Redesigning a minibinder against an actinomycete nitroreductase

The binder covers a helix near the N terminus of an Actinomycetes nitroreductase and the loop that follows it, a surface of aromatic and aliphatic side chains bordered by arginines. It is a 75-residue minibinder with three helices.

Target sequence: MSAEQPDVIAGDRFAAAFNRAAAWLTRRGVSLLGSRLLEVRGRSSGEPRQTVVNLLRLDDGSTFLVAPRGITQWVKNVRALPDGQVVTVLGRHREEWVATEVTSPEAALPVLRHYLRRWAWEVGAFFPPGISAKSPDEDIVPLVGRKPVFRLTPRSG

Starting binder sequence: QYYSGLIETEEDQKRLQALVMYMALILARAPPETIREARREAKRLARKSGKAEKFEALFDEAWDELLEEVEEEAQ

Structure prediction before any mutation:
């Protein structure tokens, strides 16, 4: 996750730095607009891997993750899980989830729209120029699948 | 955790965003003037809060630890 960088900094370096800062805060229980550490077992190593993500919660209580950079390592790791079991961490607080990918455009579109509304300032650079939460459906629908969406359902409860 | 309850309002979120921007620019080794501008903005927003001490403590702790990480990576 990255905010738009200043003109004089390479985007990769700024994005990495932003993620390091966000992860540092999240480990201390300080959440930046819903940040969590997503813990997923590596598909090759089997070892737990952590990455900072933004936990999107809709008004009806349903919970989602969006991968604005596309099919990254954490996306591949989640897809490889036979049971979809992941953990989110904020400070000492751990929550266990089942992650299920949302592939239907009807289901994914409102999630992507809400995600853009909440975090455009951070992730806007990963979306096509001009795309916003106010874009018509026809402009957002092609992003379904290119910006993976996962629904998180609680395992304990 | 010491920082529990720090971020309660939308304005607290804006203050945290400014702090994170400042931290990220340091870690990315941005030009000094860019870093100074981000610091001024973060301080400006923090002063508008009844929680200025906690934001400053968070800044100081992050600064010490992130600078150490940057120096270790440079070796």
């Amino acid at each position: 996750m990255s905010a738009e960088q200043p003109d004089v900094i390479a985007g990769d370096r700024f994005a990495a730095a932003f993620n390091r800062a966000a992860a540092w805060l999240t480990r201390r229980g300080v959440s930046l607009l819903g940040s969590r550490l997503l813990e997923v077992r590596g598909r090759s190593s089997g070892e737990p891997r952590q990455t900072v993500v933004n936990l999107l919660r809709l008004d009806d209580g349903s919970t989602f993750l969006v991968a604005p950079r596309g099919i990254t390592q954490w996306v591949k790791n989640v897809r490889a899980l036979p049971d979809g079991q992941v953990v989110t961490v904020l400070g000492r607080h751990r929550e266990e989830w089942v992650a299920t990918e949302v592939t239907s455009p009807e289901a994914a579109l409102p999630v992507l729209r809400h995600y853009l509304r909440r975090w455009a300032w951070e992730v806007g650079a990963f979306f096509p120029p001009g795309i916003s939460a106010k874009s018509p459906d026809e402009d957002i629908v092609p992003l379904v699948g290119r910006k993976p969406v996962f629904r998180l359902t609680p395992r304990s409860g | 955790q010491y920082y529990s309850g720090l971020i309660e309002t939308e304005e607290d979120q804006k203050r945290l965003q400014a702090l994170v921007m400042y931290m990220a620019l340091i870690l990315a080794r941005a030009p000094p003037e860019t870093i100074r501008e981000a610091r001024r903005e973060a301080k400006r927003l923090a002063r508008k809060s009844g929680k200025a001490e906690k934001f400053e403590a968070l800044f100081d702790e992050a600064w010490d630890e992130l600078l150490e990480e940057v120096e270790e990576e440079a070796q």

Every structure and binding outcome here comes from computation rather than experiment. Each variant is made from, and compared with, the best design so far, called the incumbent.

We begin with glutamate in place of Leu16 and asparagine in place of Glu73. Binder Leu16 rests on target Leu25, Val30 and Leu32, while Glu73 forms a salt bridge with target Arg20. The substitutions sharply reduce predicted affinity, and no reliable complex emerges. Burying a charge among hydrophobic side chains is a plausible cause, but the two mutations are not tested separately.

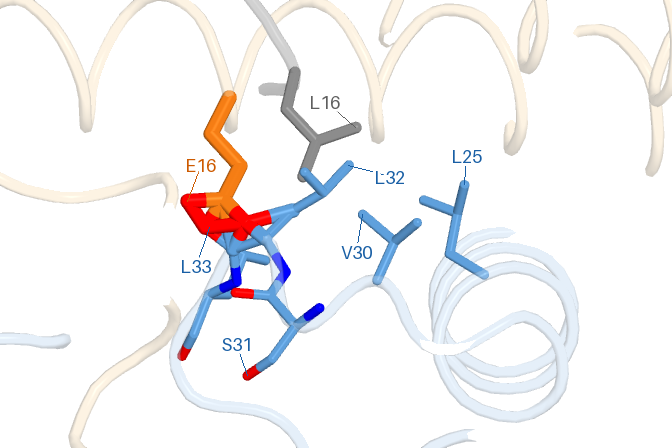
Glutamate in place of Leu16 near target Leu25, Val30 and Leu32, with the old side chain gray, the new one orange and target residues blue. Throughout, dashed lines are the polar contacts of just the one model drawn; only those that persist from model to model count as bonds in the text.

Binder Val20, on the first helix, touches target Phe18 and Leu32. Were the binder to take on glutamine in place of Val20, the predicted result would be essentially no change in binding. The glutamine hydrogen-bonds to the backbone of target Phe18 and lies against Phe18, Ala22 and Leu25. That bond may only repay the cost of taking an amide out of water. The starting design remains the incumbent.

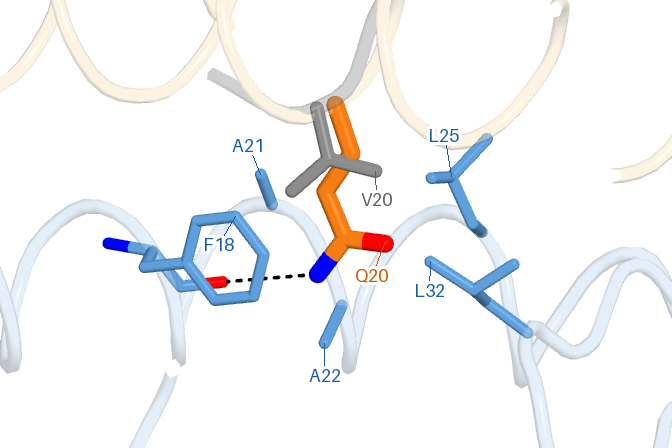
Glutamine in place of Val20, with target Phe18, Ala22, Leu25 and Leu32.

Next comes methionine in place of Gln17, which leans on target Trp121. Predicted binding stays put, so the mutation is set aside. Methionine reaches target Phe18, Leu32 and Leu33, but the Trp121 contact goes, as does the packing of binder Gln13 on target Leu33. Gains and losses may cancel.

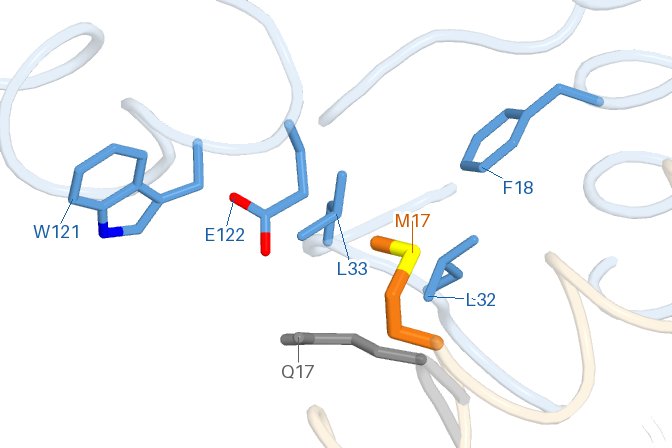
Methionine in place of Gln17, with target Phe18, Leu32, Leu33 and Trp121.

Glutamate in place of Ser4, a loop residue with no steady target contact, is paired with glutamine in place of Val20, the neighbor of target Phe18 and Leu32. Against the incumbent, the predicted advantage goes to the variant, which becomes the new incumbent with both mutations. Gln20 repeats its backbone hydrogen bond, while Glu4 has no steady partner. Binder Glu65 loses its hydrogen bond to target Trp24, and Glu73 its salt bridge. Since Gln20 alone is neutral, Glu4 probably contributes, by itself or jointly, though these contacts do not show how.

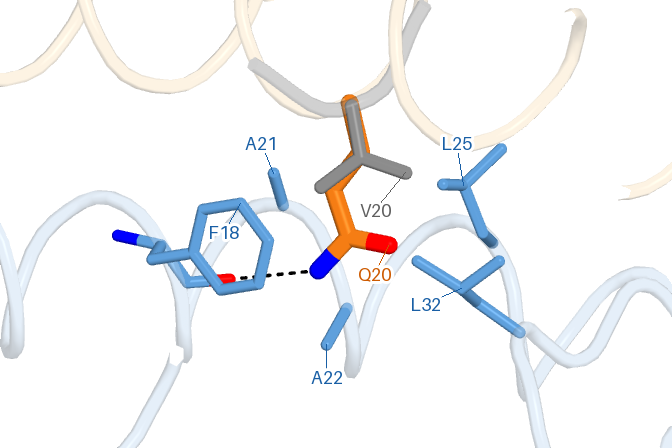
Glutamine in place of Val20, with target Phe18, Ala21, Ala22 and Leu25.

Valine in place of Gln20 removes the amide bonded to target Phe18, and isoleucine in place of Leu27 alters a side chain lying on target Ala17, Arg20 and Ala21. The substitutions are neutral with respect to predicted affinity and are not kept. Val20 touches target Phe18, Leu25 and Leu32, Ile27 keeps the leucine's partners, and the lost bonds of binder Glu65 and Glu73 return. Similar hydrophobic coverage may explain the tie.

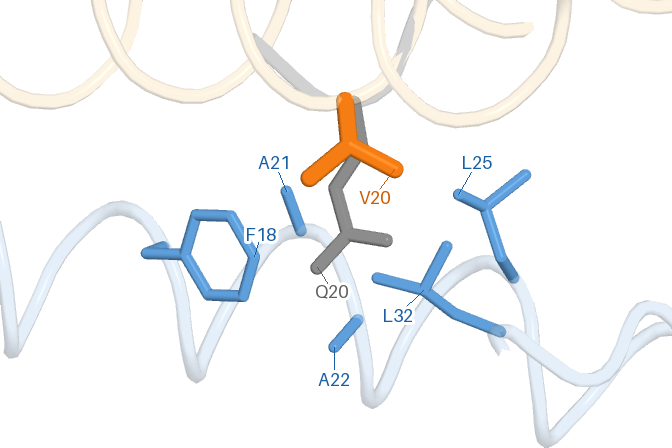
Valine in place of Gln20, with target Phe18, Leu25 and Leu32.

Binder Leu25 sits against target Pro6 and Phe14. With glutamine in place of Leu25, binding would be expected to stay about the same. Glutamine keeps Phe14 but lets go of Pro6, and binder Pro31 leaves target Val8. The incumbent stands, and contacts with the target's N-terminal segment look dispensable.

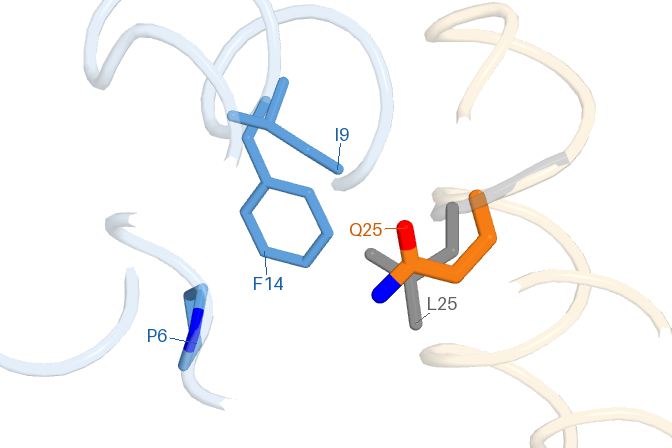
Glutamine in place of binder Leu25, with target Pro6, Ile9 and Phe14.

Now consider leucine in place of Arg29, a binder loop residue that only grazes target Arg13. Predicted binding goes down steeply, with no convincing docked arrangement. So faint a contact does not explain the loss; the leucine might instead disturb the loop after the first helix.

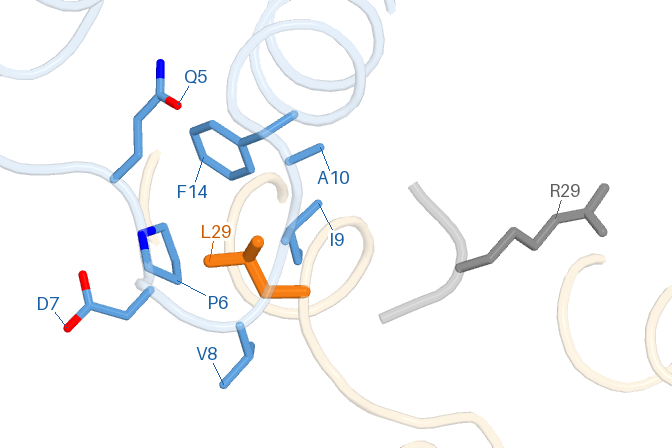
Leucine in place of Arg29, overlaid on the incumbent's pose, with target Pro6, Val8, Ile9 and Phe14.

Leucine in place of Met23 comes with glutamine in place of Glu65. Both original residues touch target Trp24; Met23 also meets target Ala21 and Leu25, and Glu65 pairs with target Arg28. The incumbent holds a large predicted advantage, and the variant cannot be placed with confidence. A branched side chain may fit worse than flexible methionine, or the lost charge may matter; the pair cannot tell us which.

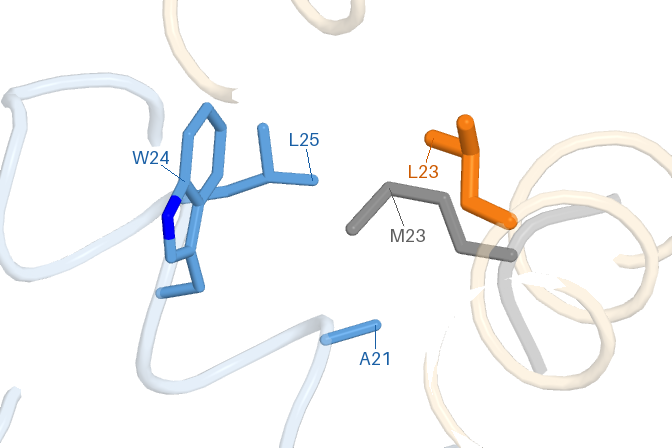
Leucine in place of Met23, with target Ala21, Trp24 and Leu25.

Glutamate in place of Gln13, which touches target Leu33, accompanies glycine in place of Arg29, at the fringe of target Arg13. The substitutions leave predicted affinity about level and are not adopted. Glu13 merely brushes target Leu32, and Gly29 remains marginal to Arg13. Arginine therefore seems unnecessary at binder position 29, suggesting that the earlier loss has to do with leucine itself.

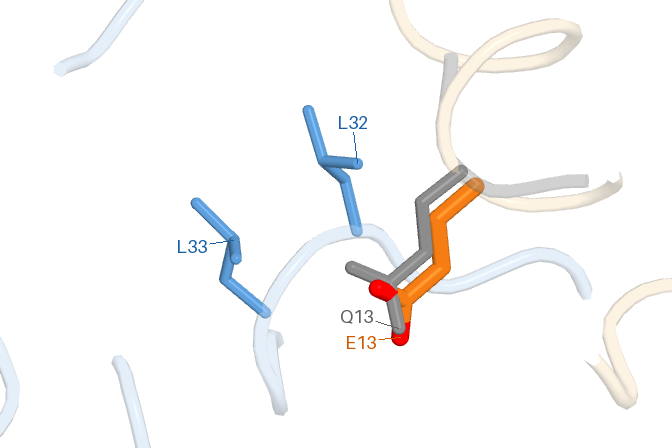
Glutamate in place of Gln13, with target Leu32 and Leu33.

Binder Gln1 just reaches target Arg28, while Ala28 touches target Ile9 and hydrogen-bonds through its backbone to target Arg13. Were the binder to take on methionine in place of Gln1 and proline in place of Ala28, the result would be a large predicted loss of binding. No dependable complex forms. Proline lacks a backbone amide hydrogen and could distort the end of the first helix, making it the likelier, though unproven, cause.

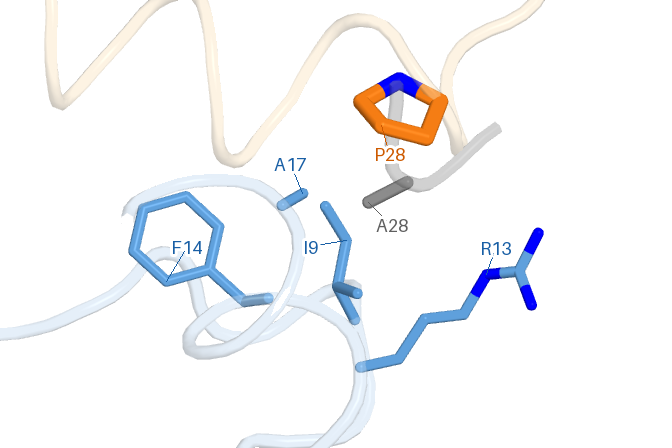
Proline in place of Ala28, overlaid on the incumbent's pose, with target Ile9, Arg13, Phe14 and Ala17.

Tryptophan in place of Met23 changes the side chain nestled among target Ala21, Trp24 and Leu25. Predicted binding drops heavily, and the binder's placement becomes uncertain. The rigid indole is probably too bulky here. Together with the leucine variant, this suggests a site suited to methionine's slender, flexible shape.

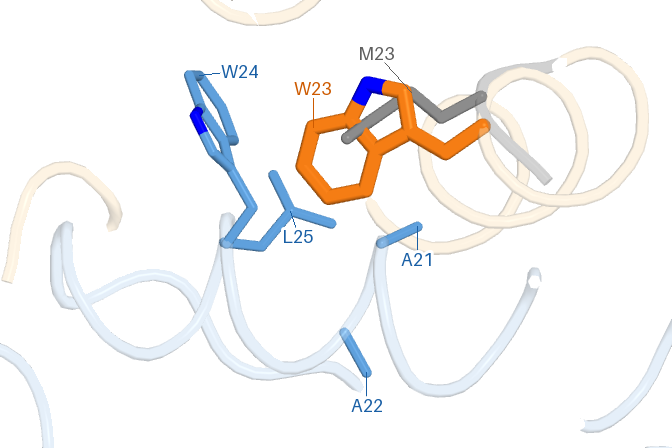
Tryptophan in place of Met23, overlaid on the incumbent's pose, with target Ala21, Trp24 and Leu25.

On the binder's third helix, Glu61 lies against target Trp24 and forms a salt bridge with target Arg28. Comparing leucine in place of Glu61 with the incumbent, the prediction strongly favors the incumbent. The variant finds no credible position on the target. Leucine could still cover an aromatic ring but cannot balance an arginine, so the charge probably matters.

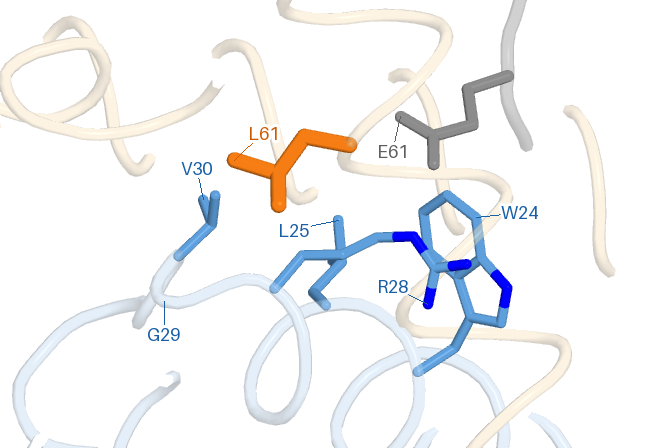
Leucine in place of Glu61, overlaid on the incumbent's pose, with target Trp24 and Arg28.

Phenylalanine in place of Leu16 enlarges a residue touching target Leu25, Val30, Ser31 and Leu32. The substitution is predicted to be neutral for affinity, and leucine stays. The ring keeps the same partners, while binder Gln13 picks up target Leu32 and binder Leu19 picks up target Leu25. This patch apparently accepts a bigger hydrophobic group without rewarding it.

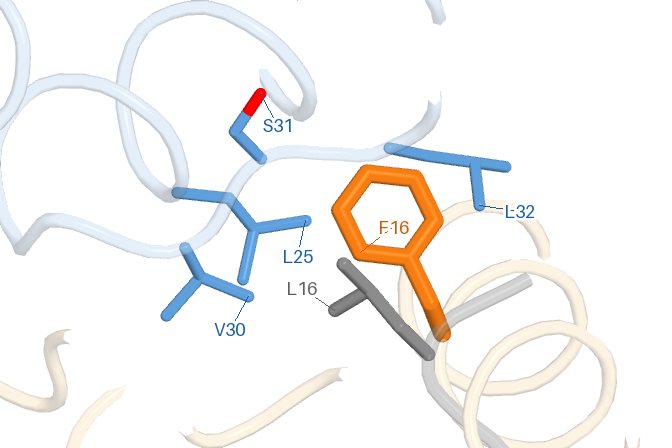
Phenylalanine in place of Leu16, with target Leu25, Val30, Ser31 and Leu32.

Ile7, in the binder's N-terminal loop, rests on target Val30. With arginine in place of Ile7, the modelled result would be a severe loss of binding. No trustworthy complex is found. A long, charged side chain is presumably a poor cover for valine, and it brings positive charge toward an arginine-rich surface.

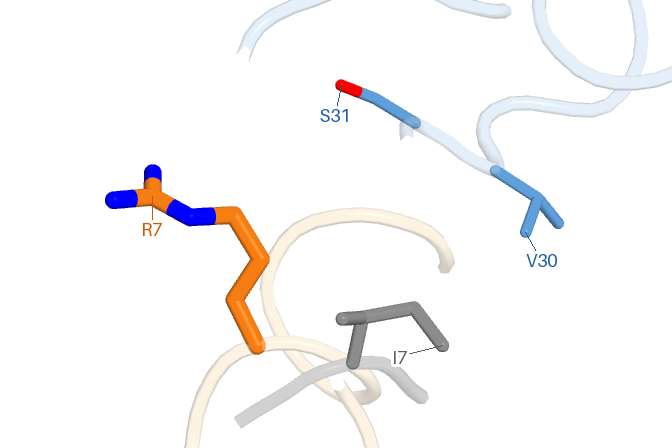
Arginine in place of Ile7, overlaid on the incumbent's pose, with target Val30 and Ser31.

Then comes lysine in place of Gln1, which scarcely meets target Arg28. Predicted binding holds steady, and the incumbent is unchanged. Lysine is equally peripheral, although binder Glu73 regains its salt bridge with target Arg20. The tip of the chain is probably too exposed for this change to matter.

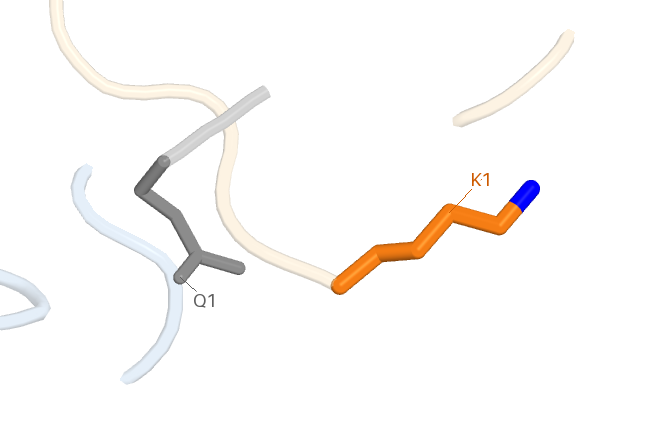
Lysine in place of Gln1, with the incumbent overlaid on the new pose and no target residue close enough to draw.

Methionine in place of Gln17 returns, now in a binder carrying Glu4 and Gln20, where Gln17 touches target Met1, Leu32 and Trp121. The advantage in predicted binding goes to the variant, and it becomes the incumbent. This time methionine reaches target Phe18 and Leu32 while retaining Trp121. Binder Glu4 settles against target Arg92, Leu6 against Val30 and Gln20 against Leu32, though binder Tyr3 leaves target Val30 and Glu65 loses its salt bridge. Methionine plausibly fills this hydrophobic corner better than an amide, and its earlier tie suggests that the benefit depends on the surrounding sequence.

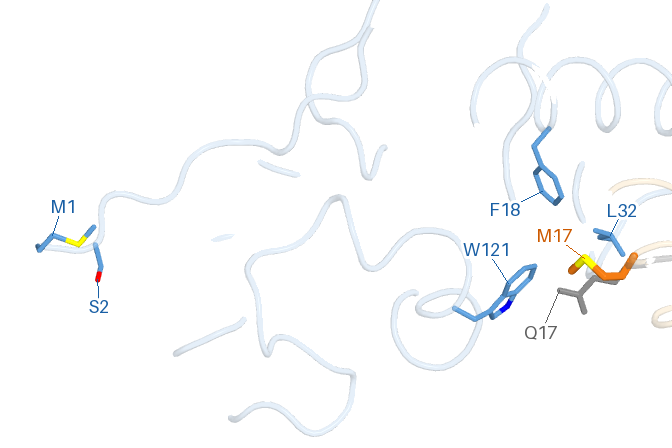
Methionine in place of Gln17, with target Met1, Phe18, Leu32 and Trp121.

Asparagine in place of Glu4 is combined with asparagine in place of Glu69. Glu4 now forms a salt bridge and a backbone hydrogen bond with target Arg92, and Glu69 pairs with target Arg20. The substitutions greatly reduce predicted affinity, leaving no well-defined complex. Both remove an acid facing an arginine, a likely cause that cannot be assigned to either alone.

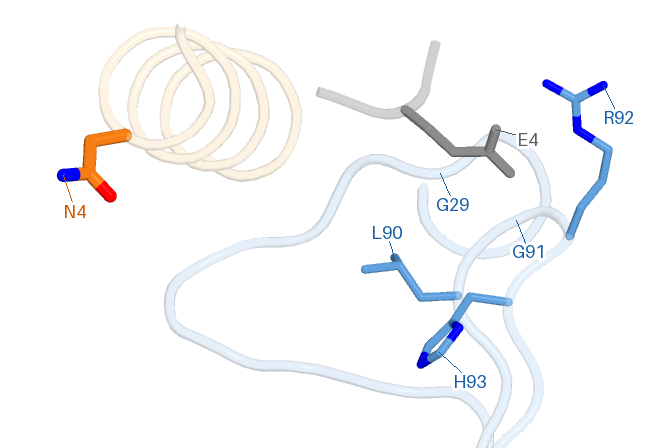
Asparagine in place of Glu4, overlaid on the incumbent's pose, with target Gly91, Arg92 and His93.

Binder Leu6 touches target Val30, and binder Ala24 fits against target Phe14, Ala17 and Phe18. Were the binder to take on proline in place of each, a major loss of binding would be expected. The variant has no reliable binding position. Pro24 could kink the main contact helix, though Pro6 may also contribute.

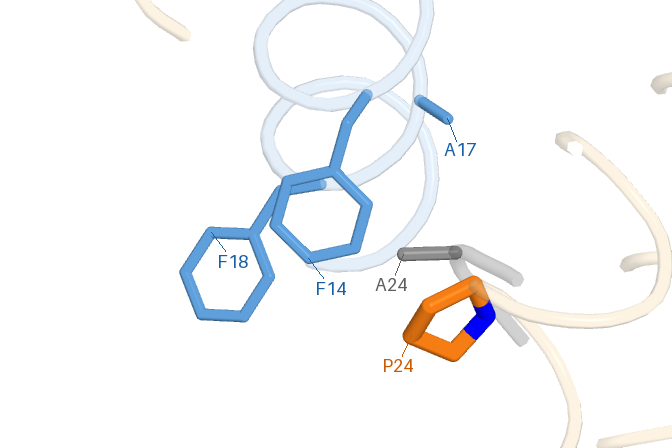
Proline in place of Ala24, overlaid on the incumbent's pose, with target Phe14, Ala17 and Phe18.

Histidine in place of Gln20 changes a residue that hydrogen-bonds to the backbone of target Phe18 and also touches target Ala21, Ala22, Leu25 and Leu32. Predicted binding falls far. The complex still forms, but histidine touches only Phe18 and Leu32, without the hydrogen bond; binder Glu4 also loses its packing on target Arg92, and Leu16 on Ser31. Since valine serves without that bond, the rigid, polar ring's poor fit is the likelier problem.

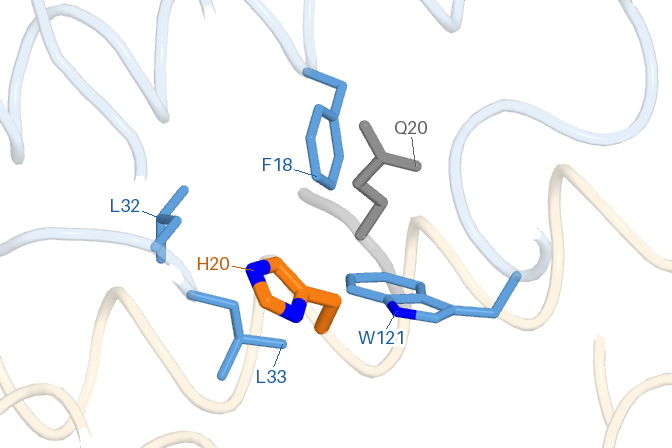
Histidine in place of Gln20, with the incumbent overlaid on the new pose, near target Phe18, Leu32, Leu33 and Trp121.

The best design overall carries glutamate in place of Ser4, methionine in place of Gln17 and glutamine in place of Val20. Its interface is modelled with confidence, and its predicted binding is far better than the starting design's.

Final binder sequence: QYYEGLIETEEDQKRLMALQMYMALILARAPPETIREARREAKRLARKSGKAEKFEALFDEAWDELLEEVEEEAQ

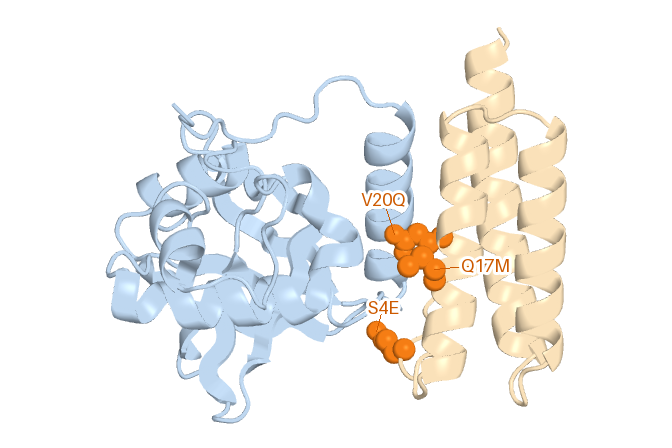
The final complex, with the target pale blue, the binder pale orange and the side chains that differ from the start as orange spheres.

The predictions favor a binder whose first helix covers the target's hydrophobic face with well-fitted side chains. That means leucine or phenylalanine at binder position 16, methionine at 17 between target Phe18, Leu32 and Trp121, glutamine or valine at 20, and methionine at 23 beside target Trp24. Alanine stays at binder positions 24 and 28, and Ile7 covers target Val30. Around this core the predictions favor acids facing arginines, most clearly binder Glu61 with target Arg28, and probably Glu4 with Arg92 and Glu69 with Arg20. Binder positions 1, 13 and 25 tolerate the polar replacements tried. The predictions disfavor arginine at binder position 7, histidine at 20, tryptophan at 23 and leucine at 29 or 61, and, on the weaker evidence of paired mutations, a buried charge at 16 or proline in the first helix.